# Mutating an antibody Fv against a DUF5678 domain protein

The starting design is an antibody Fv, the paired variable domains of a heavy chain (HC) and a light chain (LC). Its target is a DUF5678 domain-containing protein from the DPANN group, and modelling finds no reliable way to seat one against the other.

Target: MEQSQELELLNGFEKDSAWFHEHINKLRGEGFTGRFVAIKGSKPIASGEKMDSVIKEIEKIGENPSFIFIEFVHPEGYTLIL

Starting design: VH: QVQLQESGPGLVKPSETLSLTCTVSGGSLFGNRYYWGWIRQPPGKGLEWIGSIDYSGTTYYNPSLKSRVTISVDTSKNQFSLKMNSMTAADTAVYYCARLFELPHESSDDFNELSVSYWGQGTLVTVSS VL: QSALTQPPSVSGAPGQRVAISCTGSSANIGAGYSVHWYQQLPRTAPKLLIYGNSARRSGVPDRFSGSQSGTSASLVITGLQPEDEADYFCQSWDSSLNALVFGTGTKVTVL

Predicted starting complex, target first:
């Protein structure tokens, strides 16, 4: 069980990354601009201005930060995203 | 889709410093478990890891190159960079910027379980007078 | 001497099985560090195929498989296709060199 989860970690993070990229404007509209956001199951589960804050929030809800995708919601125009 | 693009001069004179920049688009430098690195490949030859940097600024260098390599990050431009001093003809290679992904490892610091999840297109750097 | 050694070339006819060895030491694969595999098509950047010894990257066909035993690892391609003609590299960590190390590379030729 845990072995399978570790072997799927990169693939899972890439799926979450694709979701994040596709929905970044929605996240901006929800007030996440300039924050780190933890994603699980195609939804934000924690956020904060610093990575450490997000990790603590993930731990508070009973998740393991090592297996949770976290990314920075950059301001619009910061990257050339299609 | 995260994309990595190298930029910098394609020609460097012997003894001069190589300076390359990698621009990251479609994603941020600030993901957990990501390291940002440089790998080179002499024409027709194998791959050599140069070094990596995490989002906090901690650097990890191939000991064979450490004395002449500096990797840095510019978070405001979503870029990371390579400087390599004292270039010689042996340093002629295609230089790739890369995103490395950390796998969990039970008993060690996390750096040593890295795979290279994204590669830039590569840029040829020739060292010639 | 390279820390990870691969045969310079292997070949097979379409539909056949080829295997690429990655021979390491007690300082790398034998120390339990995972092996990752990359495909490099001509004049392109490498791309990750297999990570963590045996996990296929999303989108990689299941005819690619990886395994590790002792101080060595293997990439197997079954049902060989013309588009599999490429260079293949293994990669791991080497504790004696304190470095990420890549294998010497194997050219796969489809006959």

None of these binders has been made or tested, so every structure and outcome is a prediction. Each step is compared with the reference, the best design so far. Numbering is sequential along each chain, and residues without an HC or LC label belong to the target.

## Step 1: HC F101->V and LC Y51->S

These mutations decrease predicted affinity. Both shrink an aromatic side chain, one in CDR-H3 and one in the LC framework. The binder has no settled position before or after, so contacts cannot explain the decline.

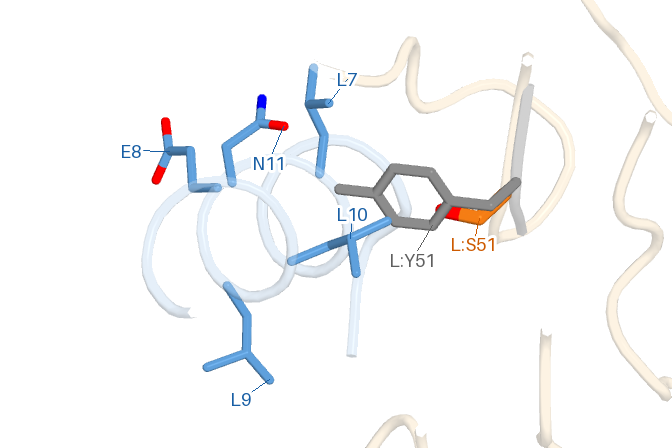
LC Y51->S with target residues L7 to N11; in close-ups, the old side chain is gray, the new one orange and the target blue. Only one of the repeated predictions is pictured each time, with dashes for its possible hydrogen bonds; the discussion ignores those that don't recur across predictions.

## Step 2: HC R33->F and LC S54->M

This variant's computed binding is weaker than the reference's. Polar residues in CDR-H1 and CDR-L2 become hydrophobic, but the placement stays uncertain and offers no explanation.

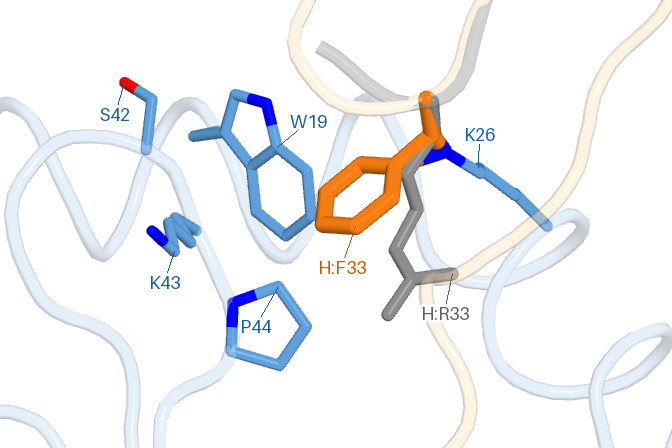
HC R33->F with target W19, K26, S42, K43 and P44, the old binder laid onto the new pose.

## Step 3: HC F30->I and LC R57->Y

The pair destabilizes the modelled complex. CDR-H1 trades a ring for a branched side chain, and CDR-L2 gives up a positive charge. With no dependable pose to inspect, the starting design remains the reference.

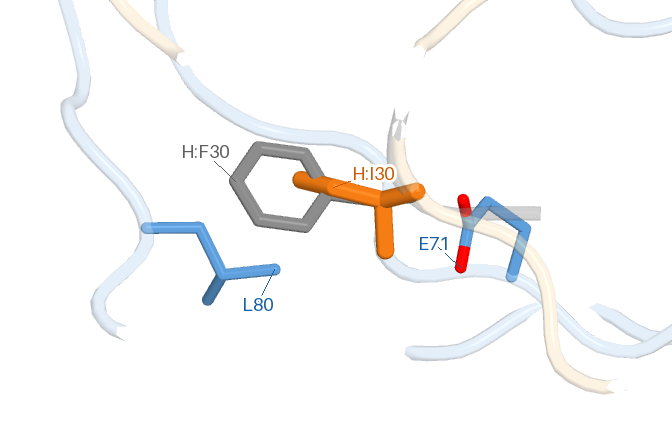
HC F30->I with target E71 and L80, the old binder laid onto the new pose.

## Step 4: HC F30->M and HC S115->T

With these mutations, the binder is expected to grip far more tightly. A defined pose appears. HC M30, in CDR-H1, nestles against the strand residues F36 and F72 and makes a backbone-to-backbone hydrogen bond with F72. HC T115, in CDR-H3, only grazes the helical L10.

A flexible methionine may fit between the target's rings better than a rigid phenylalanine, though the credit belongs to the pair. Both mutations enter the reference.

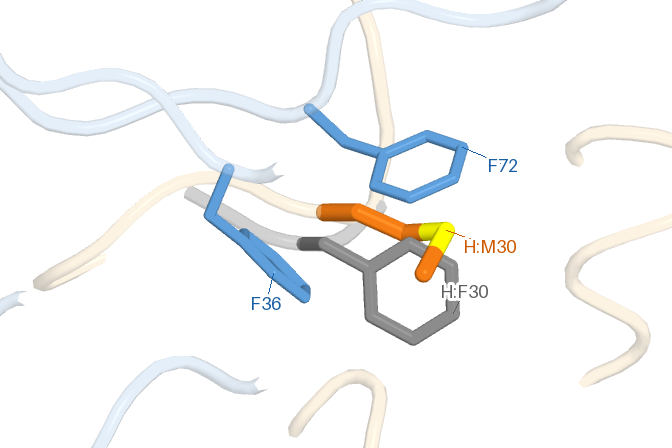
HC F30->M with target F36 and F72.

## Step 5: HC R33->N and HC P104->Y

Against the new reference, this pair is predicted to be far weaker. HC R33 in CDR-H1 had rested against F13 and S66 and hydrogen bonded to S66, while HC P104 in CDR-H3 lay against L9, S66 and F67. Now the pose dissolves. Asparagine may lack arginine's reach, or tyrosine may crowd a space that suits compact proline.

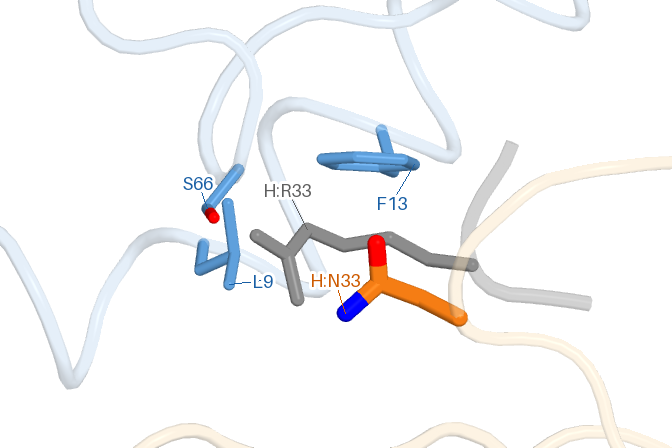
HC R33->N with target L9, F13 and S66.

## Step 6: HC S28->L and HC Y34->F

The computed outcome is negative for binding. In CDR-H1, HC L28 keeps serine's contacts with E71 and also reaches F72. HC F34 settles on F13, where tyrosine had brushed S17, F69 and E71.

However, HC M30 loses both its packing and its backbone bond with F72, and HC Y55 leaves F36. The added hydrophobic contact seems a poor trade for that hold on the strand.

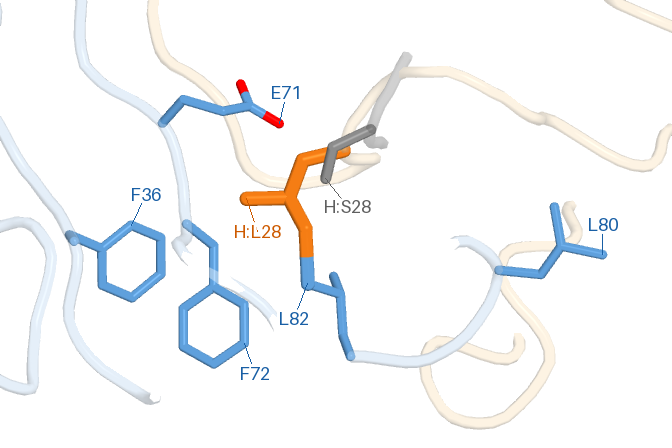
HC S28->L with target F36, E71, F72, L80 and L82.

## Step 7: HC R33->K and HC E106->P

These changes lower the binder's predicted affinity. Lysine preserves the packing with F13 and S66 and the bond to the S66 backbone, but misses the bond to its side chain, perhaps because it offers fewer donors than arginine.

HC P106, in CDR-H3, removes a negative charge near E2 and skims E6. Any relief from repulsion appears outweighed, as HC M30 loses its F72 backbone bond and HC N32 leaves F13.

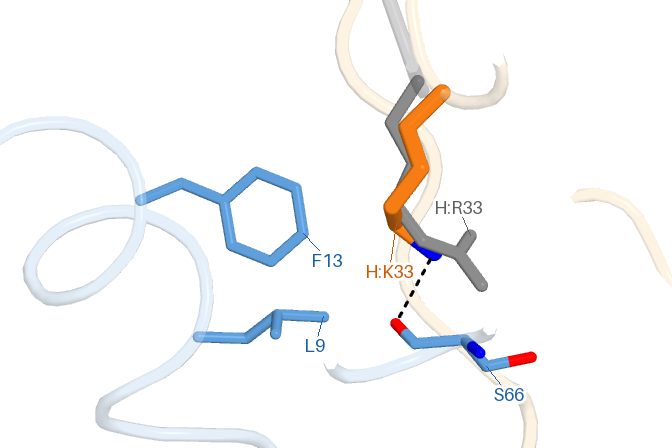
HC R33->K with target L9, F13 and S66.

## Step 8: HC M30->F and HC F101->L

Modelled binding for this variant is far weaker, and its position becomes uncertain. Restoring phenylalanine removes the methionine that met F36 and F72, while leucine replaces a CDR-H3 ring that covered L9, L10 and F13. Two hydrophobic contact sites change together, so either could be responsible.

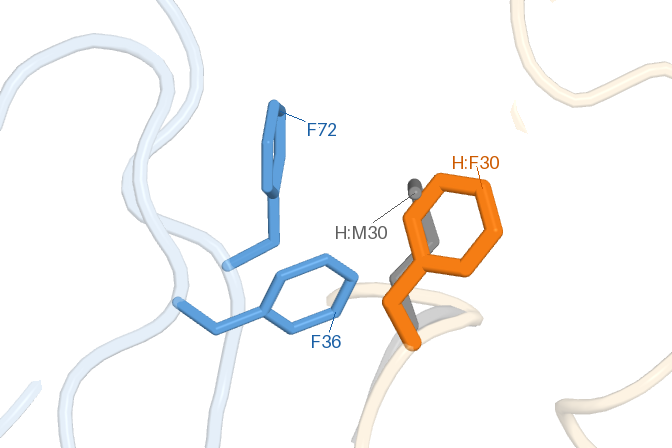
HC M30->F with target F36 and F72.

## Step 9: HC Y34->A and LC W93->F

These mutations are predicted to destabilize the complex severely. No clear pose survives, which the old contacts do not explain: HC Y34 only brushed S17, F69 and E71, and LC W93 in CDR-L3 had no lasting contact with the target. These large residues may help support the binding loops.

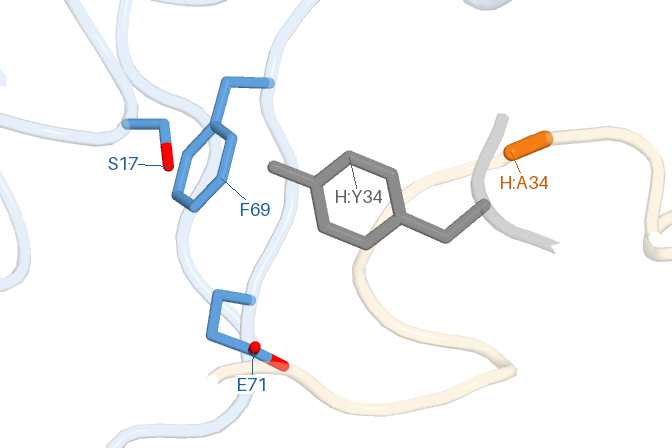
HC Y34->A with target S17, F69 and E71.

## Step 10: HC E106->M and LC R57->Q

Once these are made, the expected grip is looser. HC M106 removes the like charge near E2 but makes only glancing contact with E6. LC R57 had lain against L10 and E14 and formed a salt bridge with E14, which neutral glutamine cannot replace.

That lost bridge is a plausible cost, and the backbone bond between HC M30 and F72 also disappears.

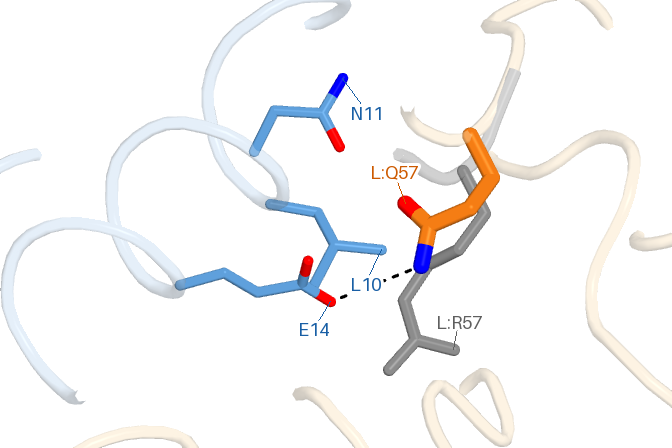
LC R57->Q with target L10, N11 and E14.

## Step 11: HC S28->I and HC Y34->V

Compared with the reference, the prediction is weaker. HC I28 touches E71 and H74, but its backbone bond moves from E71 to H21. HC V34 leans on F13 in place of tyrosine's light contacts.

HC M30 loses F36 and its backbone bond with F72. As in step 6, making these two positions more hydrophobic seems to pull CDR-H1 out of alignment with the strand.

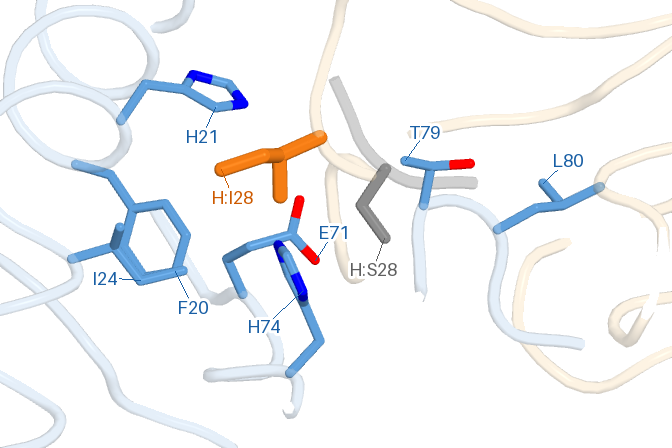
HC S28->I with target F20, H21, I24, E71, H74, T79 and L80.

## Step 12: HC G26->S and LC Y51->F

The computed effect on binding is roughly flat. HC S26, in CDR-H1, grazes H21 just as glycine did. LC F51 keeps the packing against L7, L10 and N11 but loses tyrosine's hydrogen bonds to L7 and N11.

This suggests the hydroxyl adds little, perhaps because those bonds merely replace bonds to water. The reference stays as it is.

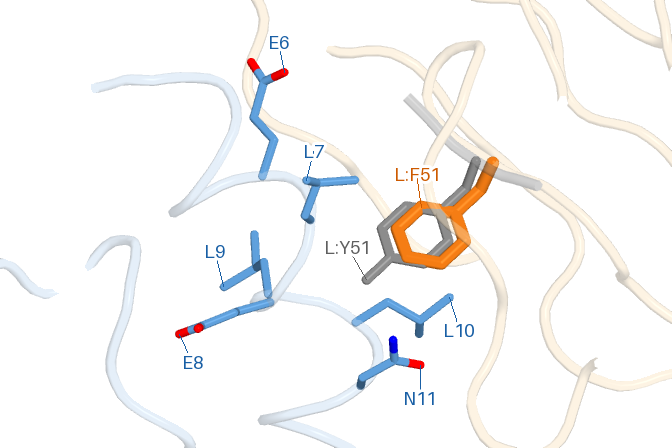
LC Y51->F with target residues E6 to N11.

## Step 13: HC Y34->R and HC S117->T

This pair greatly increases predicted affinity. Where tyrosine made only faint contacts, HC R34 lies against F69, hydrogen bonds to the I70 backbone and forms a salt bridge with E71. Arginine suits this mixed surface, with a long stem for the ring and a charged tip for the polar groups.

HC T117, in CDR-H3, touches L10 as serine did, so arginine is the likelier contributor, though it is not tested alone. The salt bridge from HC R99 to E14 lapses. Both mutations are carried forward.

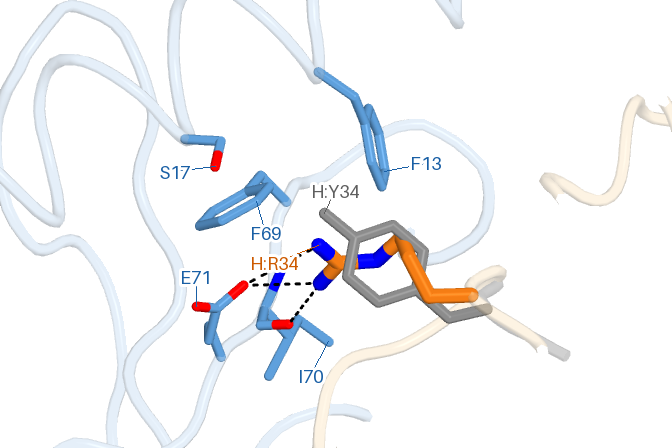
HC Y34->R with target F13, S17, F69, I70 and E71.

## Step 14: HC G26->D and HC S28->G

This variant is predicted to bind more weakly than the updated reference. HC D26 turns a faint touch on H21 into packing and a hydrogen bond. HC G28 retains the backbone bond to E71 but loses serine's packing with E71 and H74 and its bond to H74.

The serine may be worth more than the new H21 contact, or a second glycine's arrival at a different point may change how the loop bends.

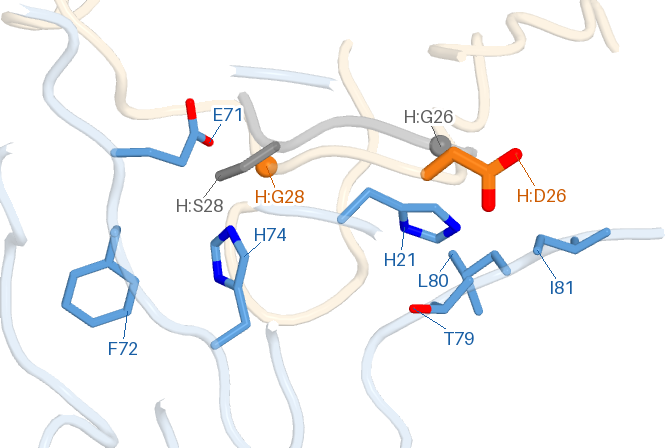
HC S28->G and HC G26->D with target H21, E71, F72, H74, T79, L80 and I81.

## Step 15: LC Y51->L and LC S54->G

Together, these stabilize the modelled complex. LC L51 gives up tyrosine's packing and hydrogen bonds along the helix, only skimming E6, L7 and L10. LC G54 makes a backbone hydrogen bond to Q3, where serine had just grazed L7.

Elsewhere, HC R99 regains its salt bridge with E14, HC Y118 hydrogen bonds to E14, and HC L103 meets E6. These smaller side chains may let the helix settle better against CDR-H3, although LC R56 loses a bond to N11. Both mutations join the reference.

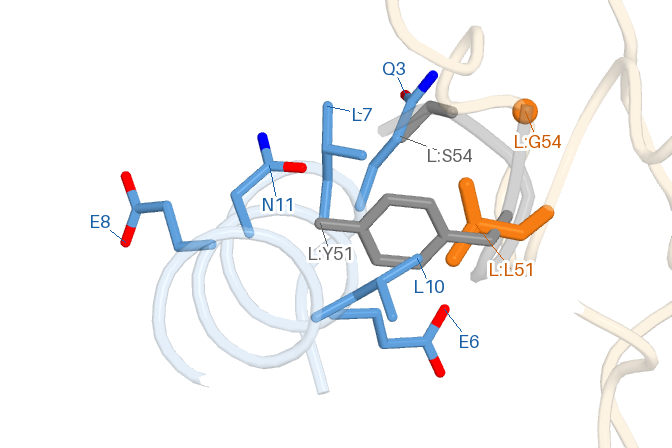
LC Y51->L and LC S54->G with target Q3, E6, L7, E8, L10 and N11.

## Step 16: HC M30->I and HC R99->S

With this pair, the binder is expected to hold on more loosely. HC I30 preserves the packing with F36 and F72 and the backbone bond. HC S99, in CDR-H3, is short and uncharged, and the salt bridge to E14 vanishes. The contacts point to that lost bridge as the likelier cause.

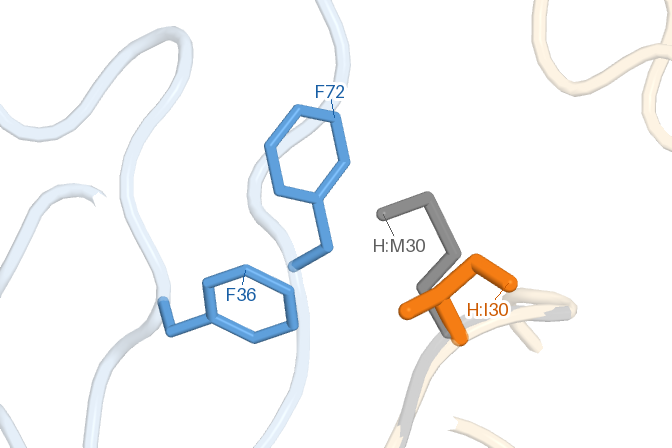
HC M30->I with target F36 and F72.

## Step 17: HC M30->N and HC R34->Y

Here the prediction is far weaker than the reference. Polar HC N30 abandons F36 and F72 and makes a backbone bond to E71. HC Y34 turns toward S17 and the F13 backbone, giving up arginine's contacts with F69, I70 and E71. CDR-H1 loses hydrophobic packing and a salt bridge together, which probably explains the size of the drop.

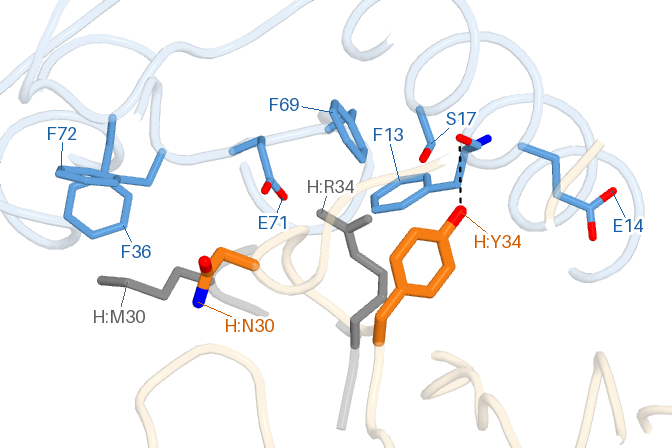
HC M30->N and HC R34->Y with target F13, E14, S17, F36, F69, E71 and F72.

## The final design

The best design is the step 15 reference, carrying HC F30->M, Y34->R, S115->T and S117->T with LC Y51->L and S54->G. Its predicted binding is far better than the start's, and its interface is modelled with confidence.

Final design: VH: QVQLQESGPGLVKPSETLSLTCTVSGGSLMGNRRYWGWIRQPPGKGLEWIGSIDYSGTTYYNPSLKSRVTISVDTSKNQFSLKMNSMTAADTAVYYCARLFELPHESSDDFNELTVTYWGQGTLVTVSS VL: QSALTQPPSVSGAPGQRVAISCTGSSANIGAGYSVHWYQQLPRTAPKLLILGNGARRSGVPDRFSGSQSGTSASLVITGLQPEDEADYFCQSWDSSLNALVFGTGTKVTVL

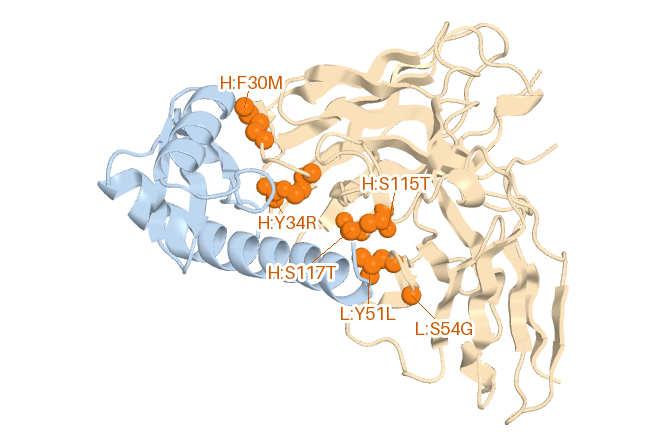
The final complex, with the target pale blue, the binder pale orange and side chains that differ from the start as orange spheres.

## What this target wants

Mutations came in pairs, so preferences at single positions are inferences. The predictions favor a CDR-H1 that follows the strand from I70 to F72, with backbone bonds from HC N32 and HC M30. They favor methionine at HC 30 against F36 and F72, although isoleucine can make the same contacts. Arginine suits HC 33, reaching F13 and S66, and HC 34, pairing with E71. Small, polar serine fares best at HC 28.

On the helix, the models favor hydrophobic cover for L9, L10 and F13, supplied by HC F101, P104 and T117, and positive charge around E14 from HC R99 and LC R57. Leucine at LC 51 with glycine at LC 54 is preferred over the original, bulkier pair.

The predictions argue against removing these arginines, putting an aromatic or polar residue at HC 30, or adding hydrophobic contacts that cost CDR-H1 its backbone bond to F72.